Biochemist: The target is a Peptidase S26 domain-containing protein from an Actinomycetota bacterium.

Target sequence: MRIFDGVLRLFSIERARVKGPSMEPTLRDGQVIWVRMATEPISREHLEELRGRVVIIERDEMPGIYLIKRLEKVHGDLIWIEGDNKESDFGDLQHDSKKFDWLSRHTIKGFALRTFPRN

Starting minibinder: MSEEDRRSLEELKEIFKEMGYSDEEAERAVEAWIEKYGPEYELELMDSDSKYRHVPVREGGKLRRLLVERR

Predicted complex (target, then binder):
Amino acid sequence: MRIFDGVLRLFSIERARVKGPSMEPTLRDGQVIWVRMATEPISREHLEELRGRVVIIERDEMPGIYLIKRLEKVHGDLIWIEGDNKESDFGDLQHDSKKFDWLSRHTIKGFALRTFPRN
Amino acid sequence: MSEEDRRSLEELKEIFKEMGYSDEEAERAVEAWIEKYGPEYELELMDSDSKYRHVPVREGGKLRRLLVERR
């Protein structure tokens, strides 16, 4: 399945507001971005195309809570996610792989339509 | 519809054009998006845990995600 496939996937595109500083300076608190929300679990092939992208994470431990992070590393079925703001390491408030360790690729629920390169 | 919403919809049109849509096709795609979701619809993307969570609901044949306070 291609990340940017056709008209039939048009209706999985959603407007989203960033809350908090974890993606600074790439994305600011309150910034509006466009995302594609996945309708199927992310395949391994699709996952390789997402390496380095800004992704949307939902963990079973916090259903309905969508985290925004960068897909920093991929190893088989496992992913490593971190915020772009390396100054935001707040111990127990750090909700990324520094706290969770490696996650299943299936925690990726979407991705930003823009690449948002890290400066 | 707020000015911020209008600007974000203009950005969506540009994204569609980058995907290869003509200007007219991109405009129609934005109009379809507004019809499906409404001009003010948005998700919230978090740094961390939140007292608010998204709950999927169906409203008039449209799937939406409502932000509600967690229990």

Structural biologist: All the structures and binding effects here are computed, not measured.

Biochemist: What does the binder's Glu42 to His do?

Structural biologist: It makes binding more likely, by the model, and becomes the current lead. This loop residue gives up a salt bridge to target Arg17 but stays against Arg15. Contacts also shift elsewhere, leaving no clear cause for the gain.

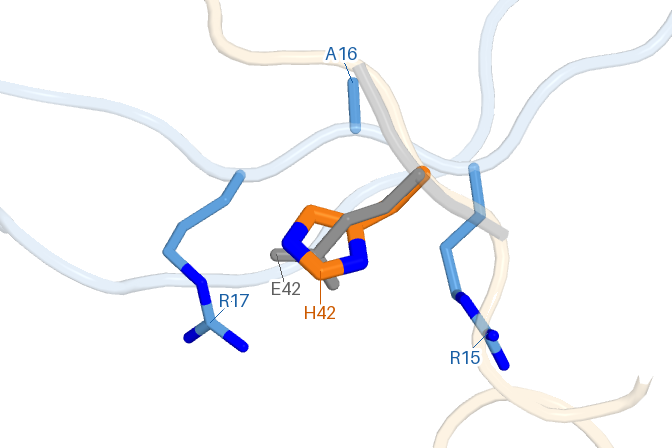
Glu42 to His near target Arg15 and Arg17, with the old side chain gray, the new one orange and target residues blue. In every panel, a dashed line is a polar contact in that particular model; the text follows the consensus of the predictions, so the two can differ.

Biochemist: And Glu44 to Arg, in the binder's first strand?

Structural biologist: The model finds it less likely to bind. A salt bridge to target Lys19 gives way to neighbouring positive charges, which probably repel.

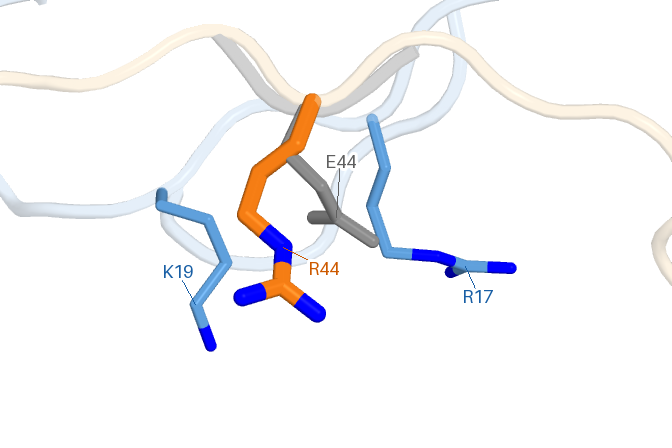
Glu44 to Arg, with target Arg17 and Lys19.

Biochemist: What about Tyr37 to Val, in its second helix?

Structural biologist: Predicted binding becomes less likely. Tyrosine hydrogen-bonds to the backbone of target Phe11, while valine, short and lacking a hydroxyl, makes no lasting contact.

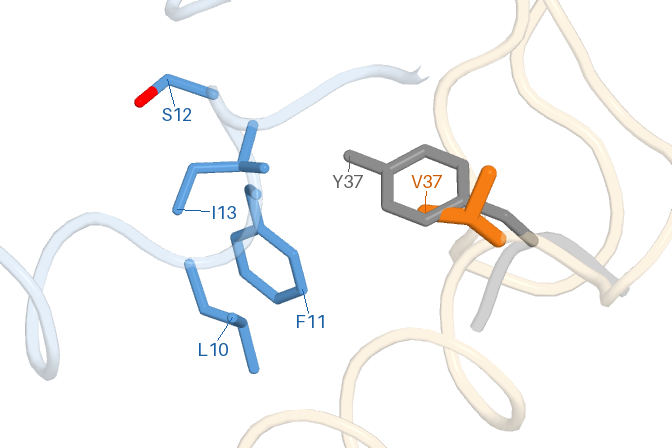
Tyr37 to Val, with target Leu10, Phe11, Ser12 and Ile13.

Biochemist: How do Ala32 to Tyr, Tyr41 to Asp, Leu43 to Gln and Arg65 to Glu fare together?

Structural biologist: That design is far less likely to bind, by the model. Binder positions 41, 43 and 65 all lose hold of target Glu14, and the latter two also leave Met37. Tyr32 finds no stable partner. Adding acids around Glu14 may hurt, but no swap is isolated.

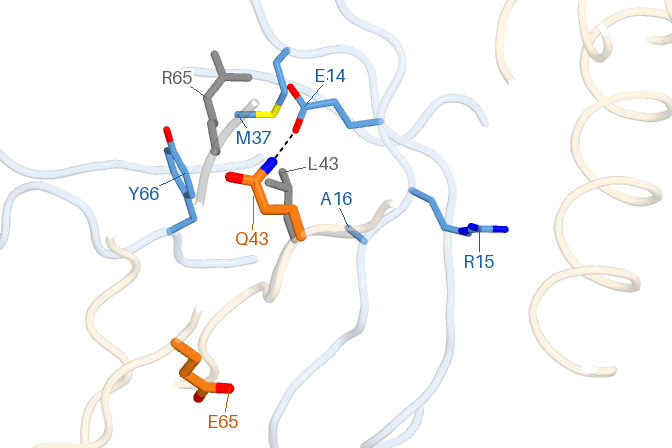
Leu43 to Gln and Arg65 to Glu, with target Glu14, Met37 and Tyr66.

Biochemist: What happens with Ser50 to Arg, in a binder loop?

Structural biologist: The modelled chance of binding falls. Serine only brushes target Ile65, and arginine only grazes Lys19 and Gly20, so the contacts explain little.

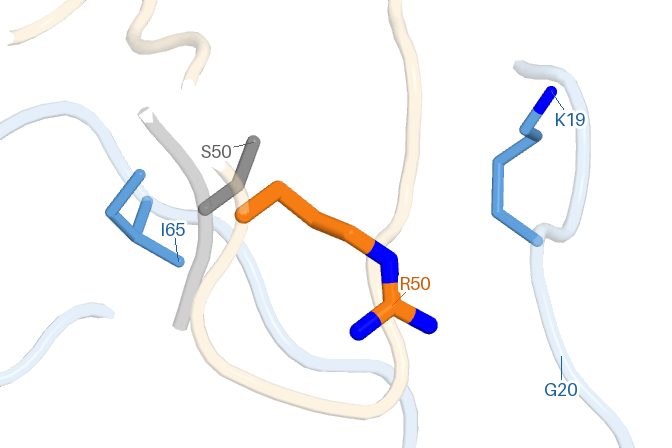
Ser50 to Arg, with target Lys19, Gly20 and Ile65.

Biochemist: And Asp47 to Tyr, in the same loop?

Structural biologist: It is less likely to bind, the model says. Aspartate hydrogen-bonds to target Ser22 and pairs with Lys69. Tyrosine loses those links and lies against Lys19 and Gly20, apparently a poor substitute for a small acid.

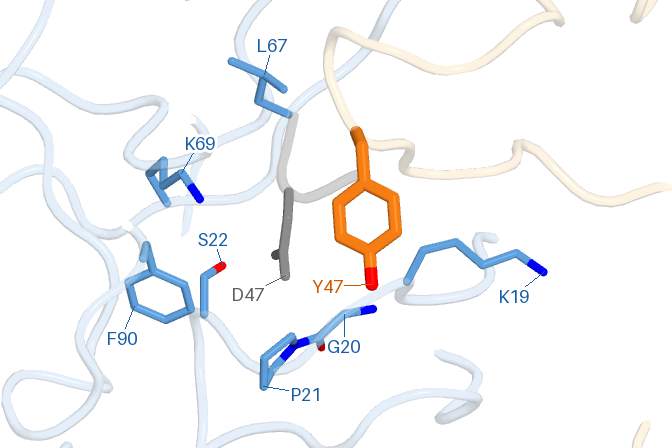
Asp47 to Tyr, with target Lys19, Gly20, Ser22 and Lys69.

Biochemist: What about nearby Asp49 to Asn?

Structural biologist: Binding is predicted to be less likely. The residue keeps its size, loses its charge and trades target Met62 for Leu93. No salt bridge is lost, so the reason is unclear.

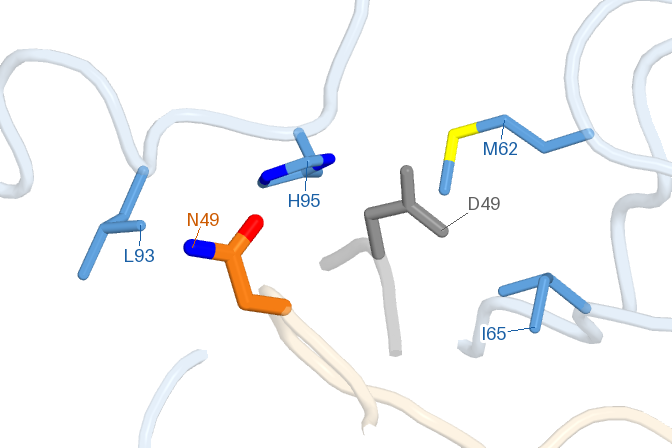
Asp49 to Asn, with target Met62, Leu93 and His95.

Biochemist: This round combines Ser8 to Asp, Met19 to Tyr, Glu44 to Tyr and His54 to Asn. What follows?

Structural biologist: The model rates binding much less likely. Binder Asp8 gains a salt bridge to target Arg15, and binder Tyr19 hydrogen-bonds to the backbone of target Leu113. However, position 44 loses its salt bridge to target Lys19, and position 54 fits less closely against target Gly64. The blame cannot be assigned to one swap.

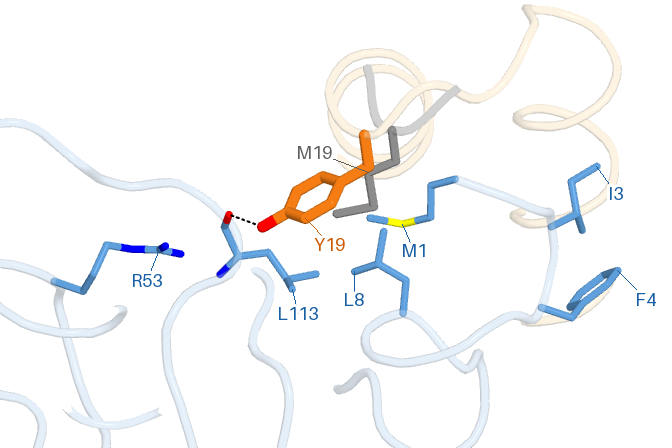
Met19 to Tyr, with target Met1, Ile3, Phe4 and Leu113.

Biochemist: And Leu12 to Pro, in the binder's first helix?

Structural biologist: Far less likely to bind, by the model. Proline still meets target Trp34, but it lacks a backbone NH and probably distorts the helix. Consistent with that, binder Glu4 and Asp5 lose their salt bridges to target Arg17 and Arg15.

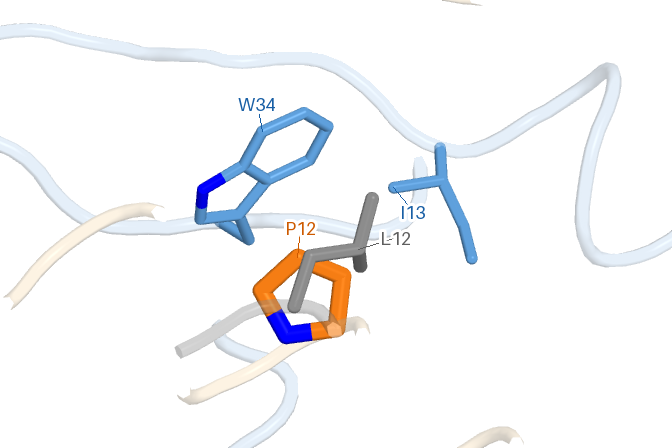
Leu12 to Pro, with target Ile13 and Trp34.

Biochemist: What does Leu45 to Met do in the first strand?

Structural biologist: It lowers the predicted likelihood of binding. Backbone pairing with target Arg17 and Lys19 survives, as does contact with Ala16, Ile56 and Ile68. Methionine adds Tyr66 but leaves Ile33. Branched leucine may fit this hydrophobic patch better than a flexible chain.

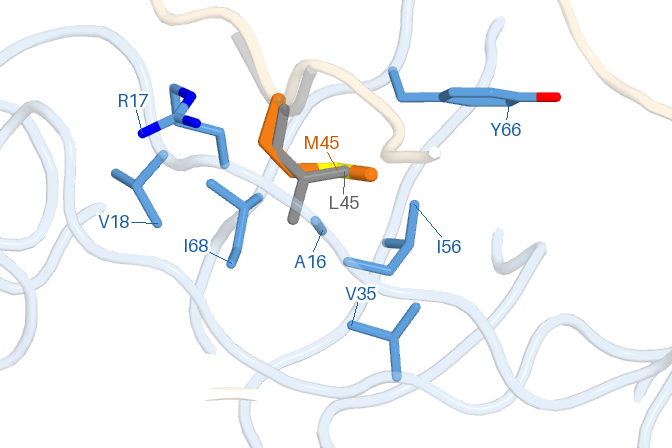
Leu45 to Met, with target Ala16, Ile56, Tyr66 and Ile68.

Biochemist: How about Leu9 to Tyr, in the first helix?

Structural biologist: Binding is about as likely as before, by the model. Tyrosine still covers target Trp34 and also reaches Arg15, so there seems to be room for a ring. The current lead keeps leucine.

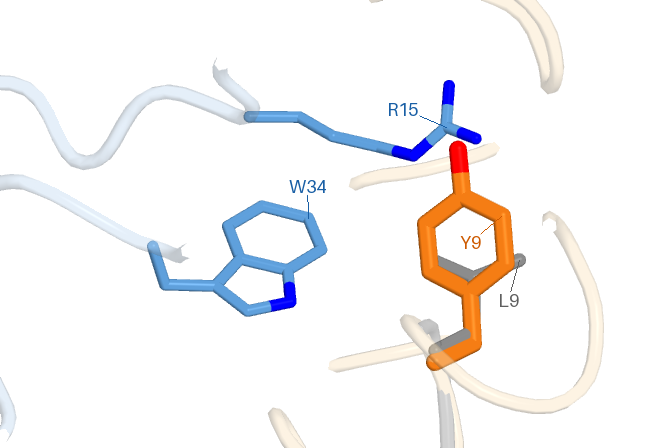
Leu9 to Tyr, with target Arg15 and Trp34.

Biochemist: What comes of Gly20 to Glu, His42 to Asp, Met46 to Tyr and Arg65 to Leu?

Structural biologist: The modelled chance of binding drops sharply. Binder Asp42 gains salt bridges to target Arg15 and Arg17, and position 20 remains marginal. Position 46 trades target Ile65 for Lys19, while position 65 loses target Glu14, Met37 and Tyr66. Removing binder Arg65 is a plausible cause, though it never changes alone.

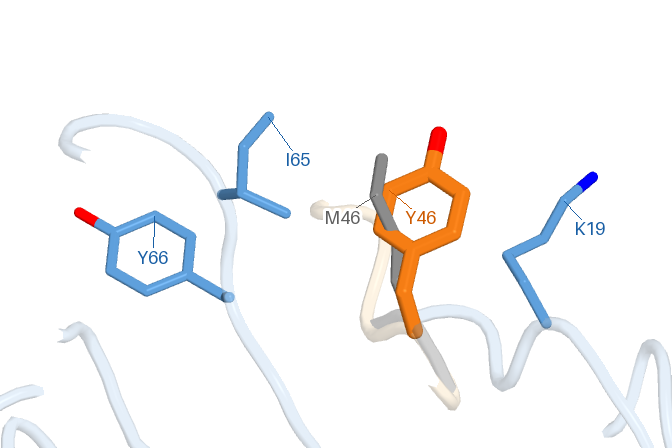
Met46 to Tyr, with target Lys19, Ile65 and Tyr66.

Biochemist: And the binder's Glu44 to Leu?

Structural biologist: By the model, it is less likely to bind. Leucine touches target Lys19 but cannot form the salt bridge. Since neutral and positive replacements both fall short, the acid itself seems to matter.

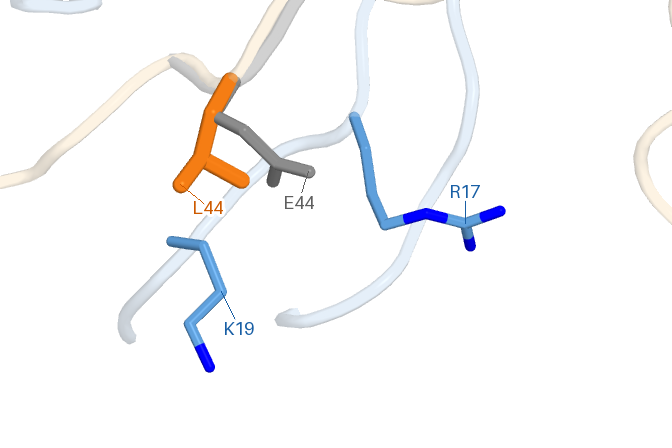
Glu44 to Leu, with target Arg17 and Lys19.

Biochemist: What about the binder's Leu9 to Thr?

Structural biologist: The prediction makes binding less likely. Threonine scarcely reaches target Trp34, which both leucine and tyrosine cover, suggesting this position needs bulk.

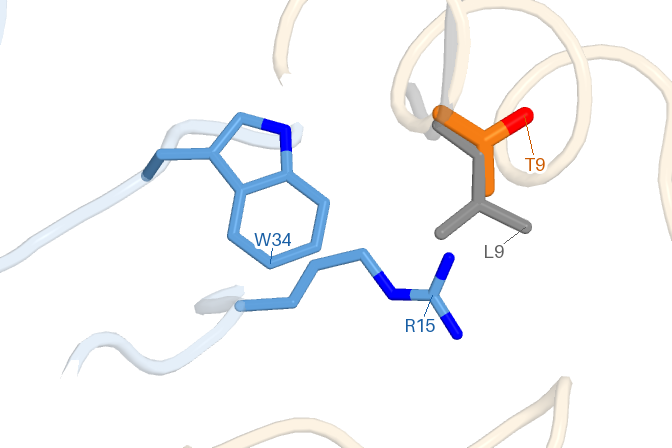
Leu9 to Thr, with target Arg15 and Trp34.

Biochemist: And Leu43 to Phe, in the first strand?

Structural biologist: This design is more likely to bind, by the model, and becomes the current lead. Phenylalanine preserves the backbone pairing and the contacts with target Glu14, Ala16 and Met37, while extending to Val35 and Tyr66. The ring probably fills this largely hydrophobic surface more completely.

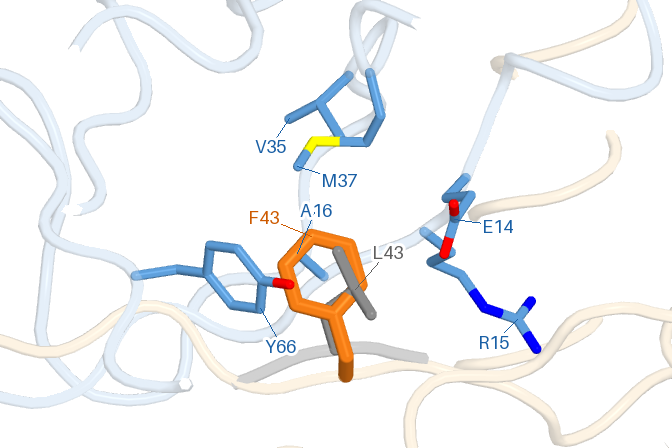
Leu43 to Phe, with target Ala16, Val35, Met37 and Tyr66.

Biochemist: What happens with Lys36 to Arg, Ser48 to Glu, Arg53 to Lys and Lys62 to Ile?

Structural biologist: The model judges binding more likely, and all four are kept. Binder Glu48 retains target His95, adds a salt bridge to Arg59 and reaches Met62 and Phe100. Position 36 lets go of target Phe11, position 53 moves from target Pro63 and Ile65 to Gly64, and position 62 stays off the interface. Glu48 is an appealing explanation, but the credit belongs to the group.

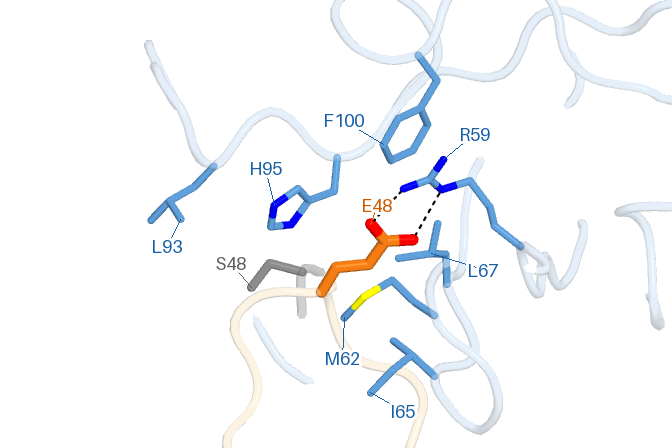
Ser48 to Glu, with target Arg59, Met62, His95 and Phe100.

Biochemist: Which design is best overall?

Structural biologist: That last one, which also carries Glu42 to His and Leu43 to Phe. It is far more likely to bind than the start, by the model, and its interface is confidently predicted.

Final minibinder: MSEEDRRSLEELKEIFKEMGYSDEEAERAVEAWIERYGPEYHFELMDEDSKYKHVPVREGGILRRLLVERR

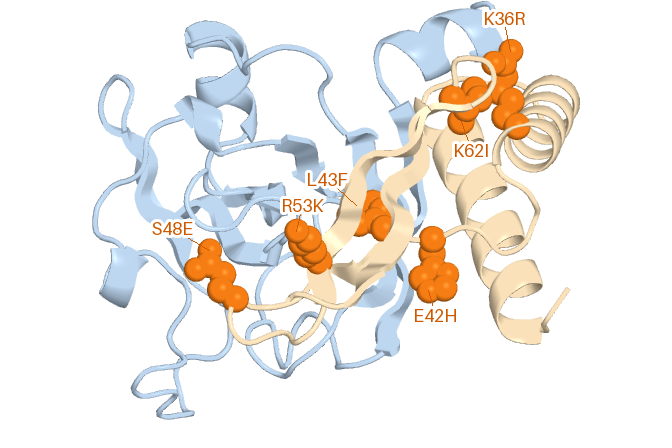
The whole final complex, with the target pale blue, the binder pale orange and side chains that differ from the start as orange spheres.

Biochemist: So what does this target want from a binder?

Structural biologist: The predictions favor a strand pairing with the target backbone at Arg15, Arg17 and Lys19. On that strand, they prefer phenylalanine at 43 and leucine at 45 for the hydrophobic surfaces, and glutamate at 44 for target Lys19. Histidine beats glutamate at 42.

In the following loop, they favor Asp47 for target Lys69, Asp49 over asparagine and, less certainly, Glu48 for target Arg59. Binder Tyr41 and Arg65 hold target Glu14, and binder His54 bonds to target Gly64, though none changes alone. The first helix should lie across target Trp34, with a bulky side chain at 9.

The predictions argue against proline in that helix, losing the acids at 44, 47 or 49, valine at 37 and arginine at 50.